The target was citrate lyase acyl carrier protein from Candidatus Moranbacteria.

Target sequence: MEIIIKIKERKISTILLQNKKEVDFLNIVEEHSLSEKLLPEIDRLIRKNKLKLEDIEKVTVDSDQEDNFTTTRIAKSVANAWNWNLKNKE

Starting minibinder sequence: SELEILIKATETAIINVGEMIQRFVDEEKREGEDGAASFYDRVRTQAVKNIKAYKARVEAALAAANS

A model of the two together, with the target as the first chain:
């Protein structure tokens, strides 16, 4: 299963995918809260669907903002950190 | 300038990721989710490193623009 952090029109959503198909999502209420709420919201999405962390294969970012905007950069930094820790898990 | 605004925003993001997510990690530990808490703490730590690396790149661009 995969997670997409979607940033569209200043809305931020976390989306759970199974075989490239959306099965659930959660919205983050405030854009300025991204850095503090992103991980808790991903954790809630995983728990809501009765999954374990091991079931998540990767996290990606889908943003309509340029890479140099803070929101997109924070989301990508968290996603890359998540994927890095999955790869370096023994 | 735009670069200075961006640097200030990334400094704020480093604080928020480093400090605010720590509360979430501590809550996971309190709920007995030690494996999850450990993973999220590692994600937090690496995300802070990633944002600091981005900040350094923006600072270098600002220095180049001012030279």
């Amino acid at each position: 299963m995969e997670i997409i952090i979607k940033i569209k029109e200043r809305k931020i959503s976390t989306i759970l995918l199974q075989n490239k198909k959306e099965v659930d999502f959660l919205n983050i209420v405030e854009e300025h809260s991204l850095s503090e709420k992103l991980l808790p919201e991903i954790d809630r999405l995983i728990r809501k669907n009765k999954l374990k962390l091991e079931d998540i294969e990767k996290v990606t970012v889908d943003s309509d903002q340029e890479d140099n905007f803070t929101t997109t950069r924070i989301a990508k930094s968290v996603a890359n950190a998540w994927n890095w820790n999955l790869k370096n898990k023994e | 300038s735009e670069l200075e605004i961006l640097i200030k925003a990334t400094e704020t993001a480093i604080i928020n990721v480093g400090e605010m997510i720590q509360r979430f990690v501590d809550e996971e530990k309190r709920e007995g989710e030690d494996g999850a808490a450990s993973f999220y703490d590692r994600v937090r730590t690496q995300a802070v490193k990633n944002i600091k690396a981005y900040k350094a790149r923006v600072e270098a661009a600002l220095a180049a623009a001012n030279s």

All structures were computed, and every binding outcome was inferred from them rather than measured.

The first mutant carried Q46→R in binder helix 2, where the glutamine had rested against target A81 and W84. Predicted affinity was much lower, and the starting design remained the parent sequence. The mutant could not be placed reliably on the target, so its contacts were unknown. A longer, charged side chain probably fitted poorly against this largely nonpolar patch.

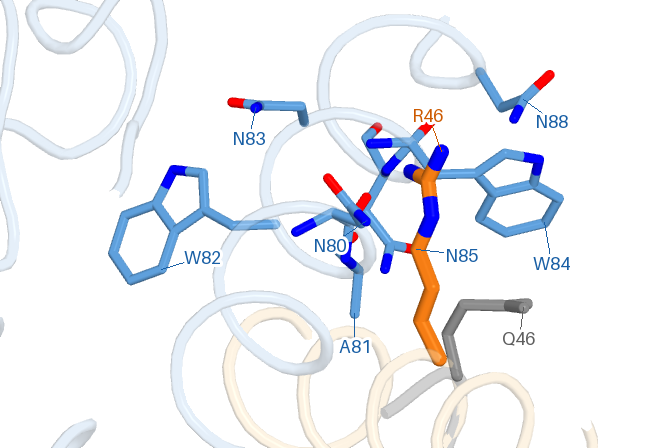
Q46→R laid onto the parent's pose near target A81, W84 and N85, with the old side chain in gray, the new one in orange and target residues in blue. Each close-up shows one of several predicted models, with close polar atoms joined by dashes; only those that persist from model to model count as bonds in the text.

In binder helix 1, F24→N replaced a ring that lay against target L39, P40 and D43. The modelled interaction got weaker, and the change was dropped. No dependable binding geometry emerged. Asparagine is small and polar, and likely could not cover the leucine and proline as the phenyl ring had.

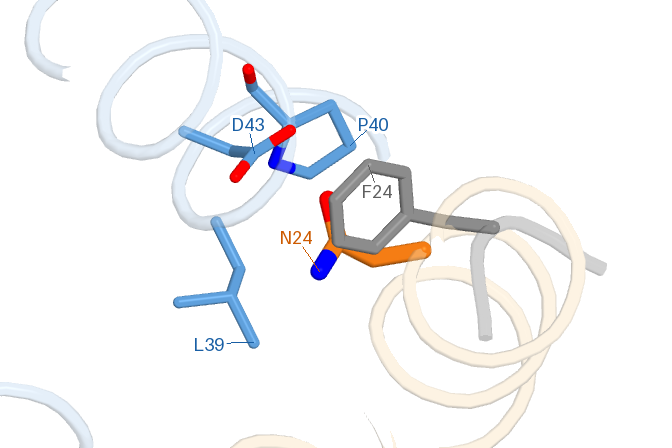
F24→N beside target L39, P40 and D43.

F24→S put serine at the same site, facing target L39, P40 and D43. Predicted binding was reduced relative to the parent sequence, which kept F24. The position of this mutant on the target was uncertain, but serine presumably also offered too little nonpolar surface.

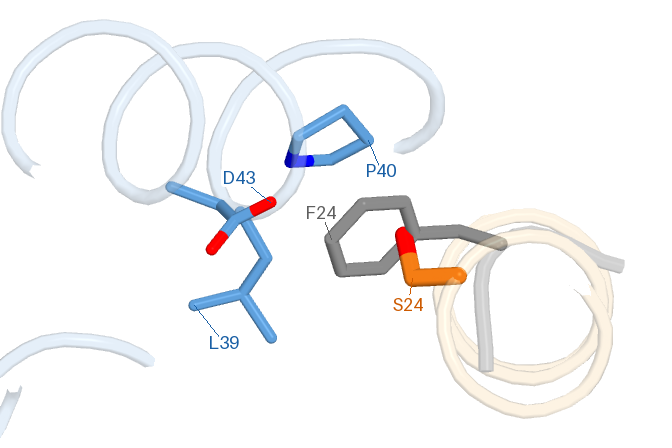
F24→S with target L39, P40 and D43.

Near the start of binder helix 1, L6→H changed a residue that only grazed target N68 and T70. Predicted binding was essentially unchanged, and leucine was retained. The histidine sat against target N68 and formed a hydrogen bond to its backbone. At the edge of an interface, such a bond may do little more than replace one to water.

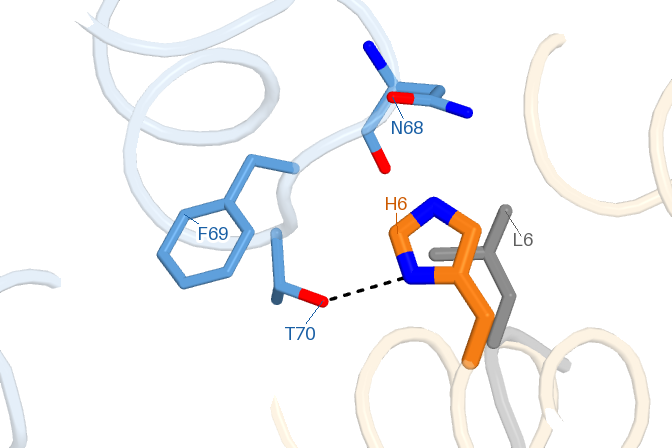
L6→H near target N68, F69 and T70.

Q46→E exchanged the binder amide next to target A81 and W84 for a carboxylate of similar size. Predicted affinity was lower, so the parent sequence stood. The prediction did not settle on a bound arrangement. Together with the arginine mutant, this suggested that the patch preferred a neutral partner to a charge of either sign.

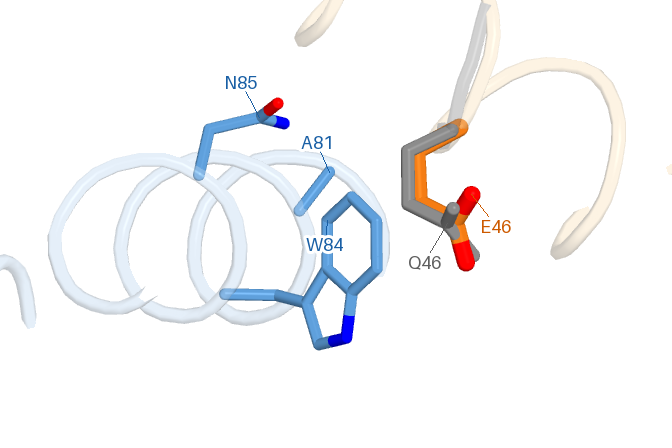
Q46→E alongside target A81, W84 and N85.

Y54→F removed the hydroxyl from a tyrosine in binder helix 2 that had hydrogen-bonded to the backbone of target N68 and leaned on target R73. The change reduced predicted binding and was not kept. Although no trustworthy complex was available to inspect, the ring was preserved, which pointed to the hydroxyl's bond with the target loop as the likely loss.

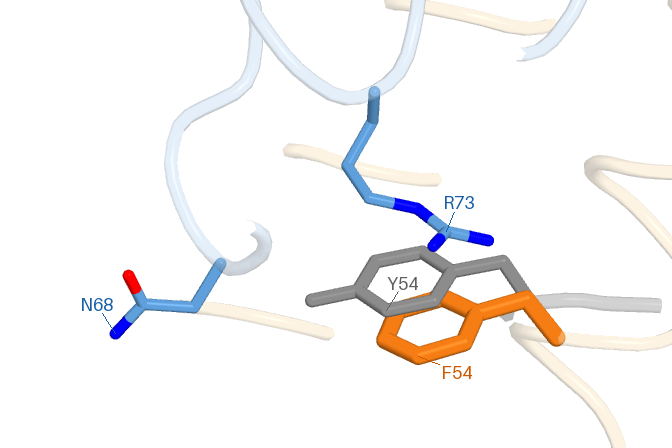
Y54→F next to target N68 and R73.

At the end of binder helix 1, E31→G replaced a glutamate that made only marginal contact with target R47. The modelled interaction became weaker, and E31 stayed. The mutant had no well-defined placement, and so small a contact did not explain the result. Glycine may have loosened the helix, or a longer-range attraction to the arginine may have been lost.

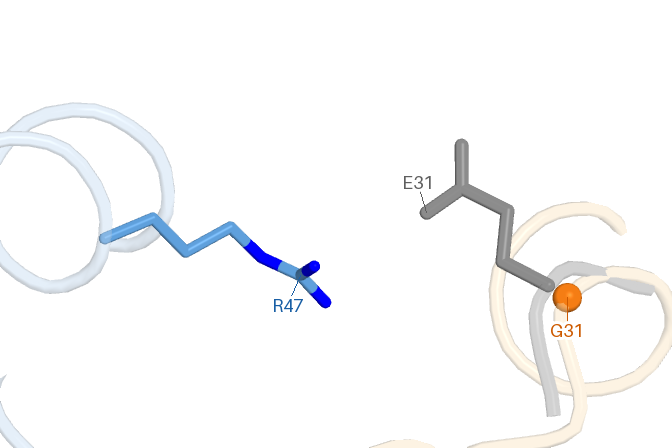
E31→G and target R47.

N50→D altered a residue in binder helix 2 that touched target S77 and hydrogen-bonded to its backbone. Predicted affinity was about the same, and the change was not carried forward. The aspartate stayed against target S77 and bonded to its side chain instead. Binder A47 also came into contact with that serine, while binder R42 lost a backbone hydrogen bond with target N85. These small shifts appeared to cancel out.

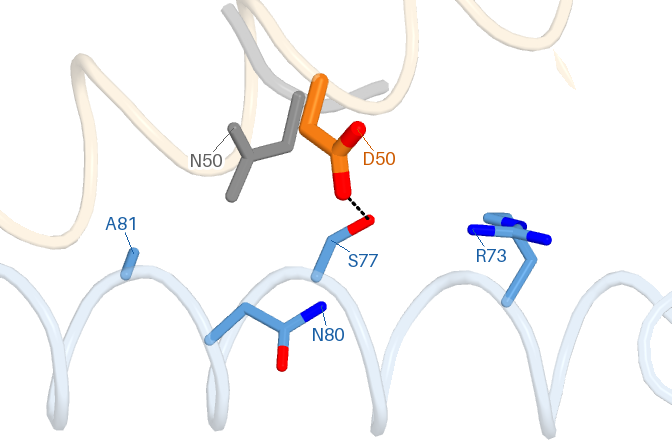
N50→D among target R73, S77, N80 and A81.

F24→Y added a hydroxyl to the binder ring that covered target L39, P40 and D43. This mutant had lower predicted affinity and was set aside. It gave no reliable bound model. The hydroxyl may have been crowded, or shielded from water without a partner. Taken with asparagine and serine, the result implied that the site favored a side chain both bulky and fully nonpolar.

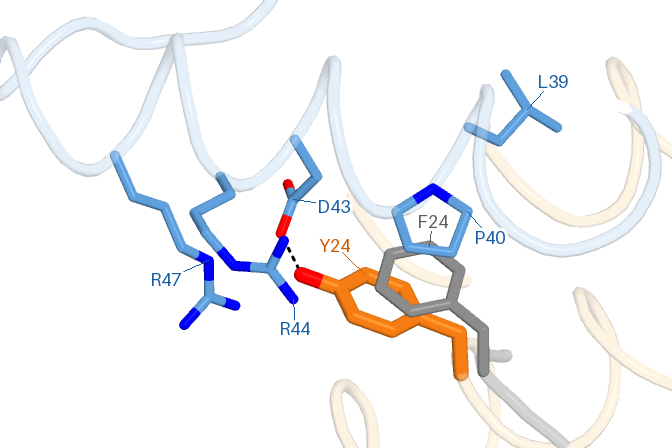
F24→Y with target L39, P40, D43, R44 and R47.

In the middle of binder helix 1, M20→D replaced a methionine that lay against target E36. Predicted affinity was much higher, and this mutant became the parent sequence. The aspartate touched target S35 and E36, with hydrogen bonds to the serine and to the backbone of the glutamate. Binder V17 gained contact with target I74, whereas binder A9 and V43 lost theirs with target T70 and W82, respectively. A short carboxylate is well suited to accepting bonds from a hydroxyl and a backbone amide, and these probably outweighed any repulsion from the nearby acidic side chain.

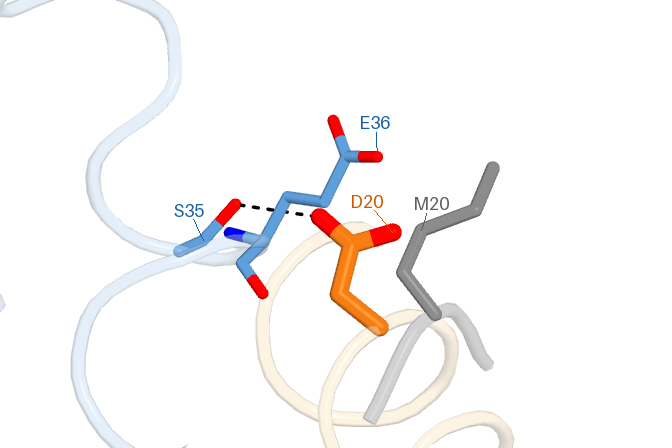
M20→D at target S35 and E36.

L6→E was made in the new parent sequence, in which binder L6 rested on target N68. There was no appreciable change in predicted binding, and L6 was kept. Glutamate made the same contact with the target loop. As with histidine, the result suggested that this peripheral position was tolerant of different chemistries.

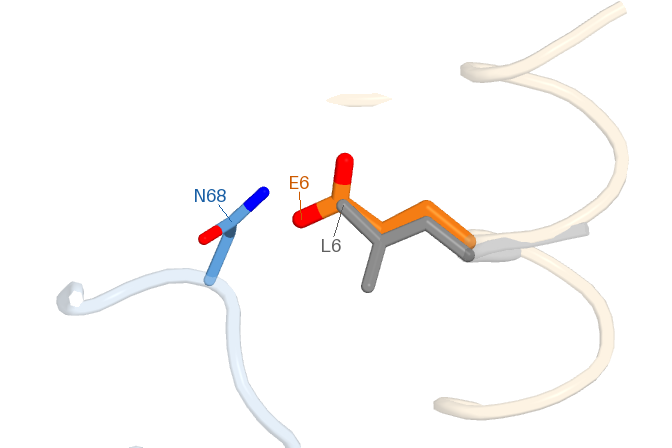
L6→E beside target N68.

I21→E placed an acid in binder helix 1 where isoleucine had contacted target L39. The modelled interaction got far weaker, and the change was discarded. No bound orientation could be assigned with confidence. The likely cause was the cost of drawing a charged group out of water and setting it against a leucine.

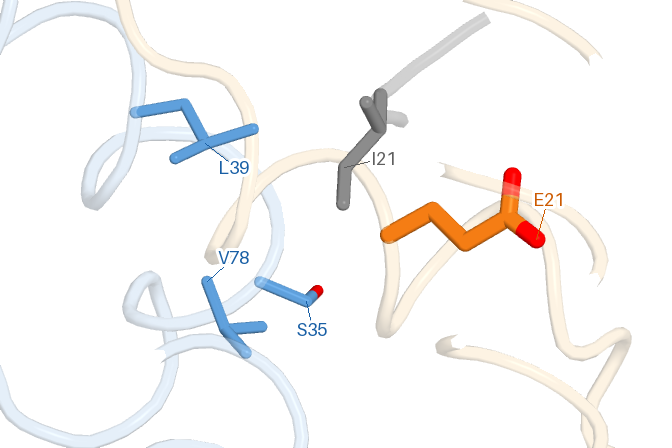
I21→E laid onto the parent's pose, with target S35, L39 and V78.

Further along binder helix 1, E28→L replaced a glutamate that formed a salt bridge with target R47 but also lay close to the negative charge of target D43. Predicted binding was improved, and L28 joined D20 in the parent sequence. The leucine only brushed those two target residues. Elsewhere, binder R42 traded its backbone hydrogen bond with target N85 for a side-chain bond and closer contact. Because leucine added little contact of its own, relief of charge repulsion was the probable benefit, apparently worth more than the salt bridge.

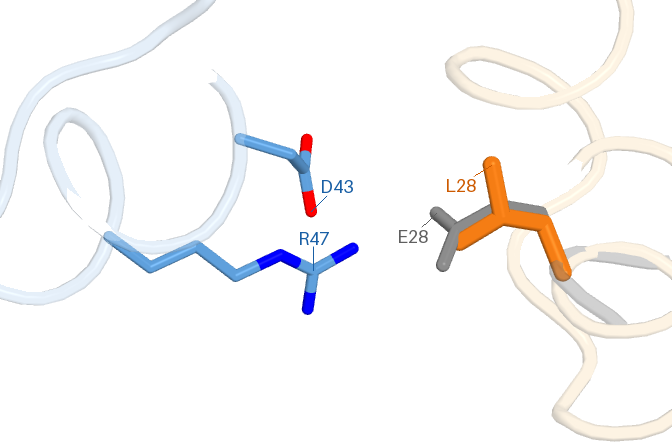
E28→L near target D43 and R47.

A13→D changed an alanine in binder helix 1 that sat against target I74. The modelled interaction got stronger, and D13 was added to the parent sequence. The aspartate kept that contact and formed a salt bridge with target R73. Binder T10 now touched the same arginine, binder Y54 lay against target D67, and binder R57 was no longer close to the like charge of target R73. Giving the target arginine an acidic partner plausibly accounted for the gain, perhaps aided by these neighboring adjustments.

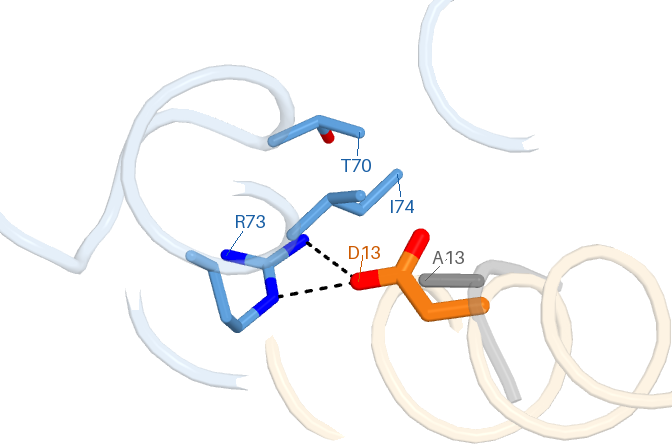
A13→D with target T70, R73 and I74.

D13→G removed the binder side chain that paired with target R73 and touched target I74. Predicted affinity was lower than for the parent sequence, so D13 remained. Glycine made no consistent contact with the target. Binder L6, T10 and Y54 lost packing against target N68, R73 and D67, respectively, and binder R57 again approached target R73. A new backbone hydrogen bond between binder F39 and target N85, and contact between binder V43 and target A81, did not make up the difference. This supported a role for the salt bridge, although glycine may also have destabilized the helix.

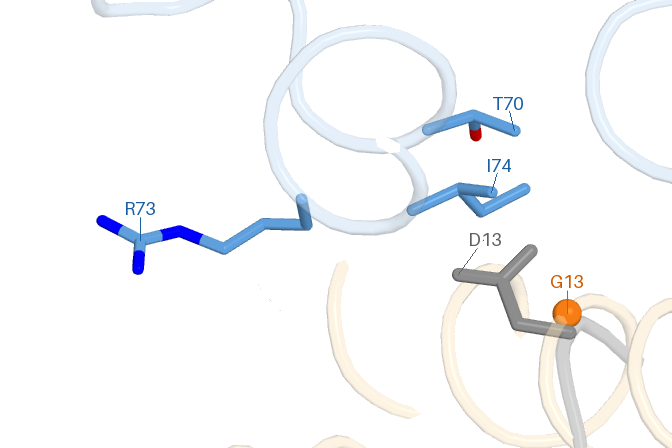
D13→G facing target T70, R73 and I74.

I21→M substituted a longer, unbranched side chain for the binder isoleucine on target L39. Predicted binding was effectively unchanged, and the parent sequence kept I21. Methionine reached target S35 and V78 as well as L39. However, binder D13 lost contact with target I74, and binder D20 lost its bond to the backbone of target E36, possibly offsetting the extra packing. Set beside the glutamate mutant, this suggested that nonpolar character mattered more here than exact shape.

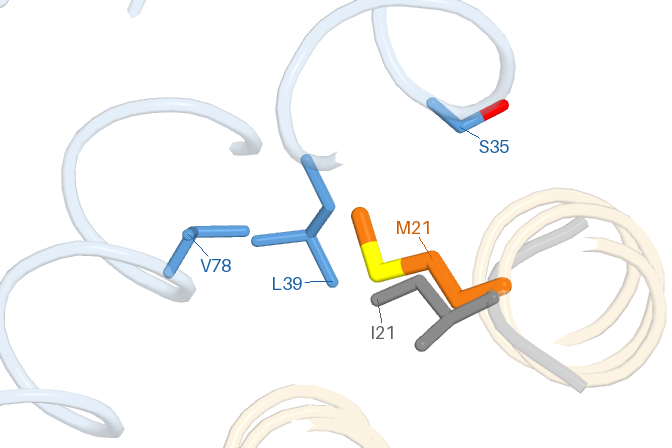
I21→M among target S35, L39 and V78.

Y54→M replaced the tyrosine in binder helix 2, which in this parent sequence hydrogen-bonded to the backbone of target D67 and lay against target D67 and R73. Predicted binding was reduced, and tyrosine was retained. Methionine kept only the contact with the arginine, while binder L6 and T10 lost their contacts with target N68 and R73, respectively. Like phenylalanine, methionine lacks a hydroxyl, consistent with that group helping to hold the binder against the target loop.

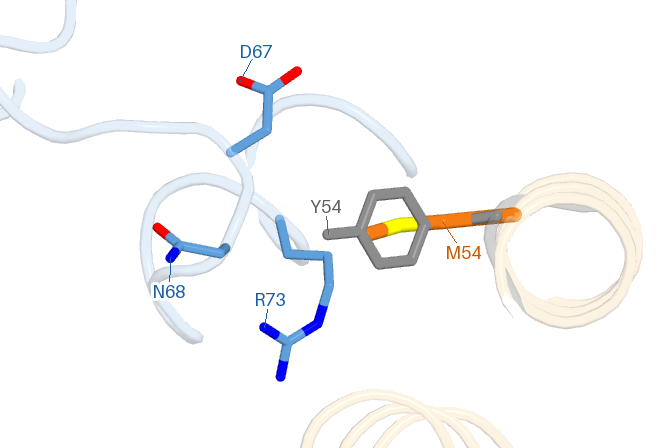
Y54→M next to target D67, N68 and R73.

The best design in the series was A13→D/M20→D/E28→L. Its interface was modelled with confidence, and its predicted affinity was much higher than that of the starting design.

Final sequence: SELEILIKATETDIINVGEDIQRFVDELKREGEDGAASFYDRVRTQAVKNIKAYKARVEAALAAANS

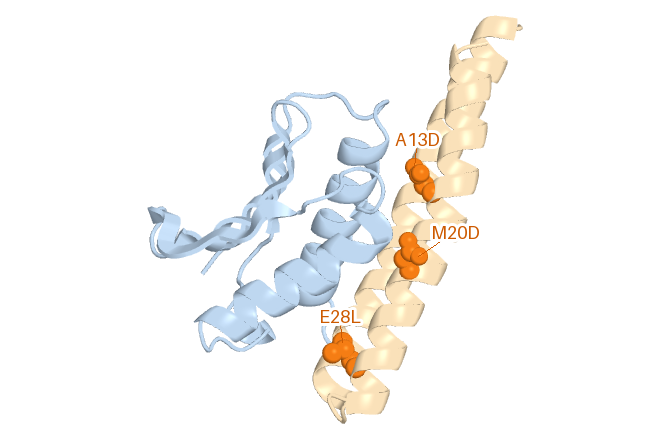
The final complex, with the target in pale blue, the binder in pale orange and the side chains of A13→D/M20→D/E28→L as orange spheres.

Overall, the predictions favored a nonpolar center flanked by well-placed polar groups. At the center, they favored phenylalanine at binder position 24, against target L39 and P40, and isoleucine or methionine at position 21. Around it, they favored aspartate at 20 to hydrogen-bond with target S35 and the E36 backbone, aspartate at 13 to pair with target R73, tyrosine at 54 to reach the backbone of the target D67–N68 loop, and neutral glutamine at 46 against target A81 and W84. Leucine was preferred to glutamate at 28, near target D43. Binder F39 and Y40 also made broad contacts around target L53 and W82, but were not varied, while positions 6 and 50 tolerated the changes tried without benefit. The predictions argued against an acid at binder position 21, either charge at 46, smaller or more polar residues at 24, loss of the hydroxyl at 54, and glycine at helical positions 13 and 31.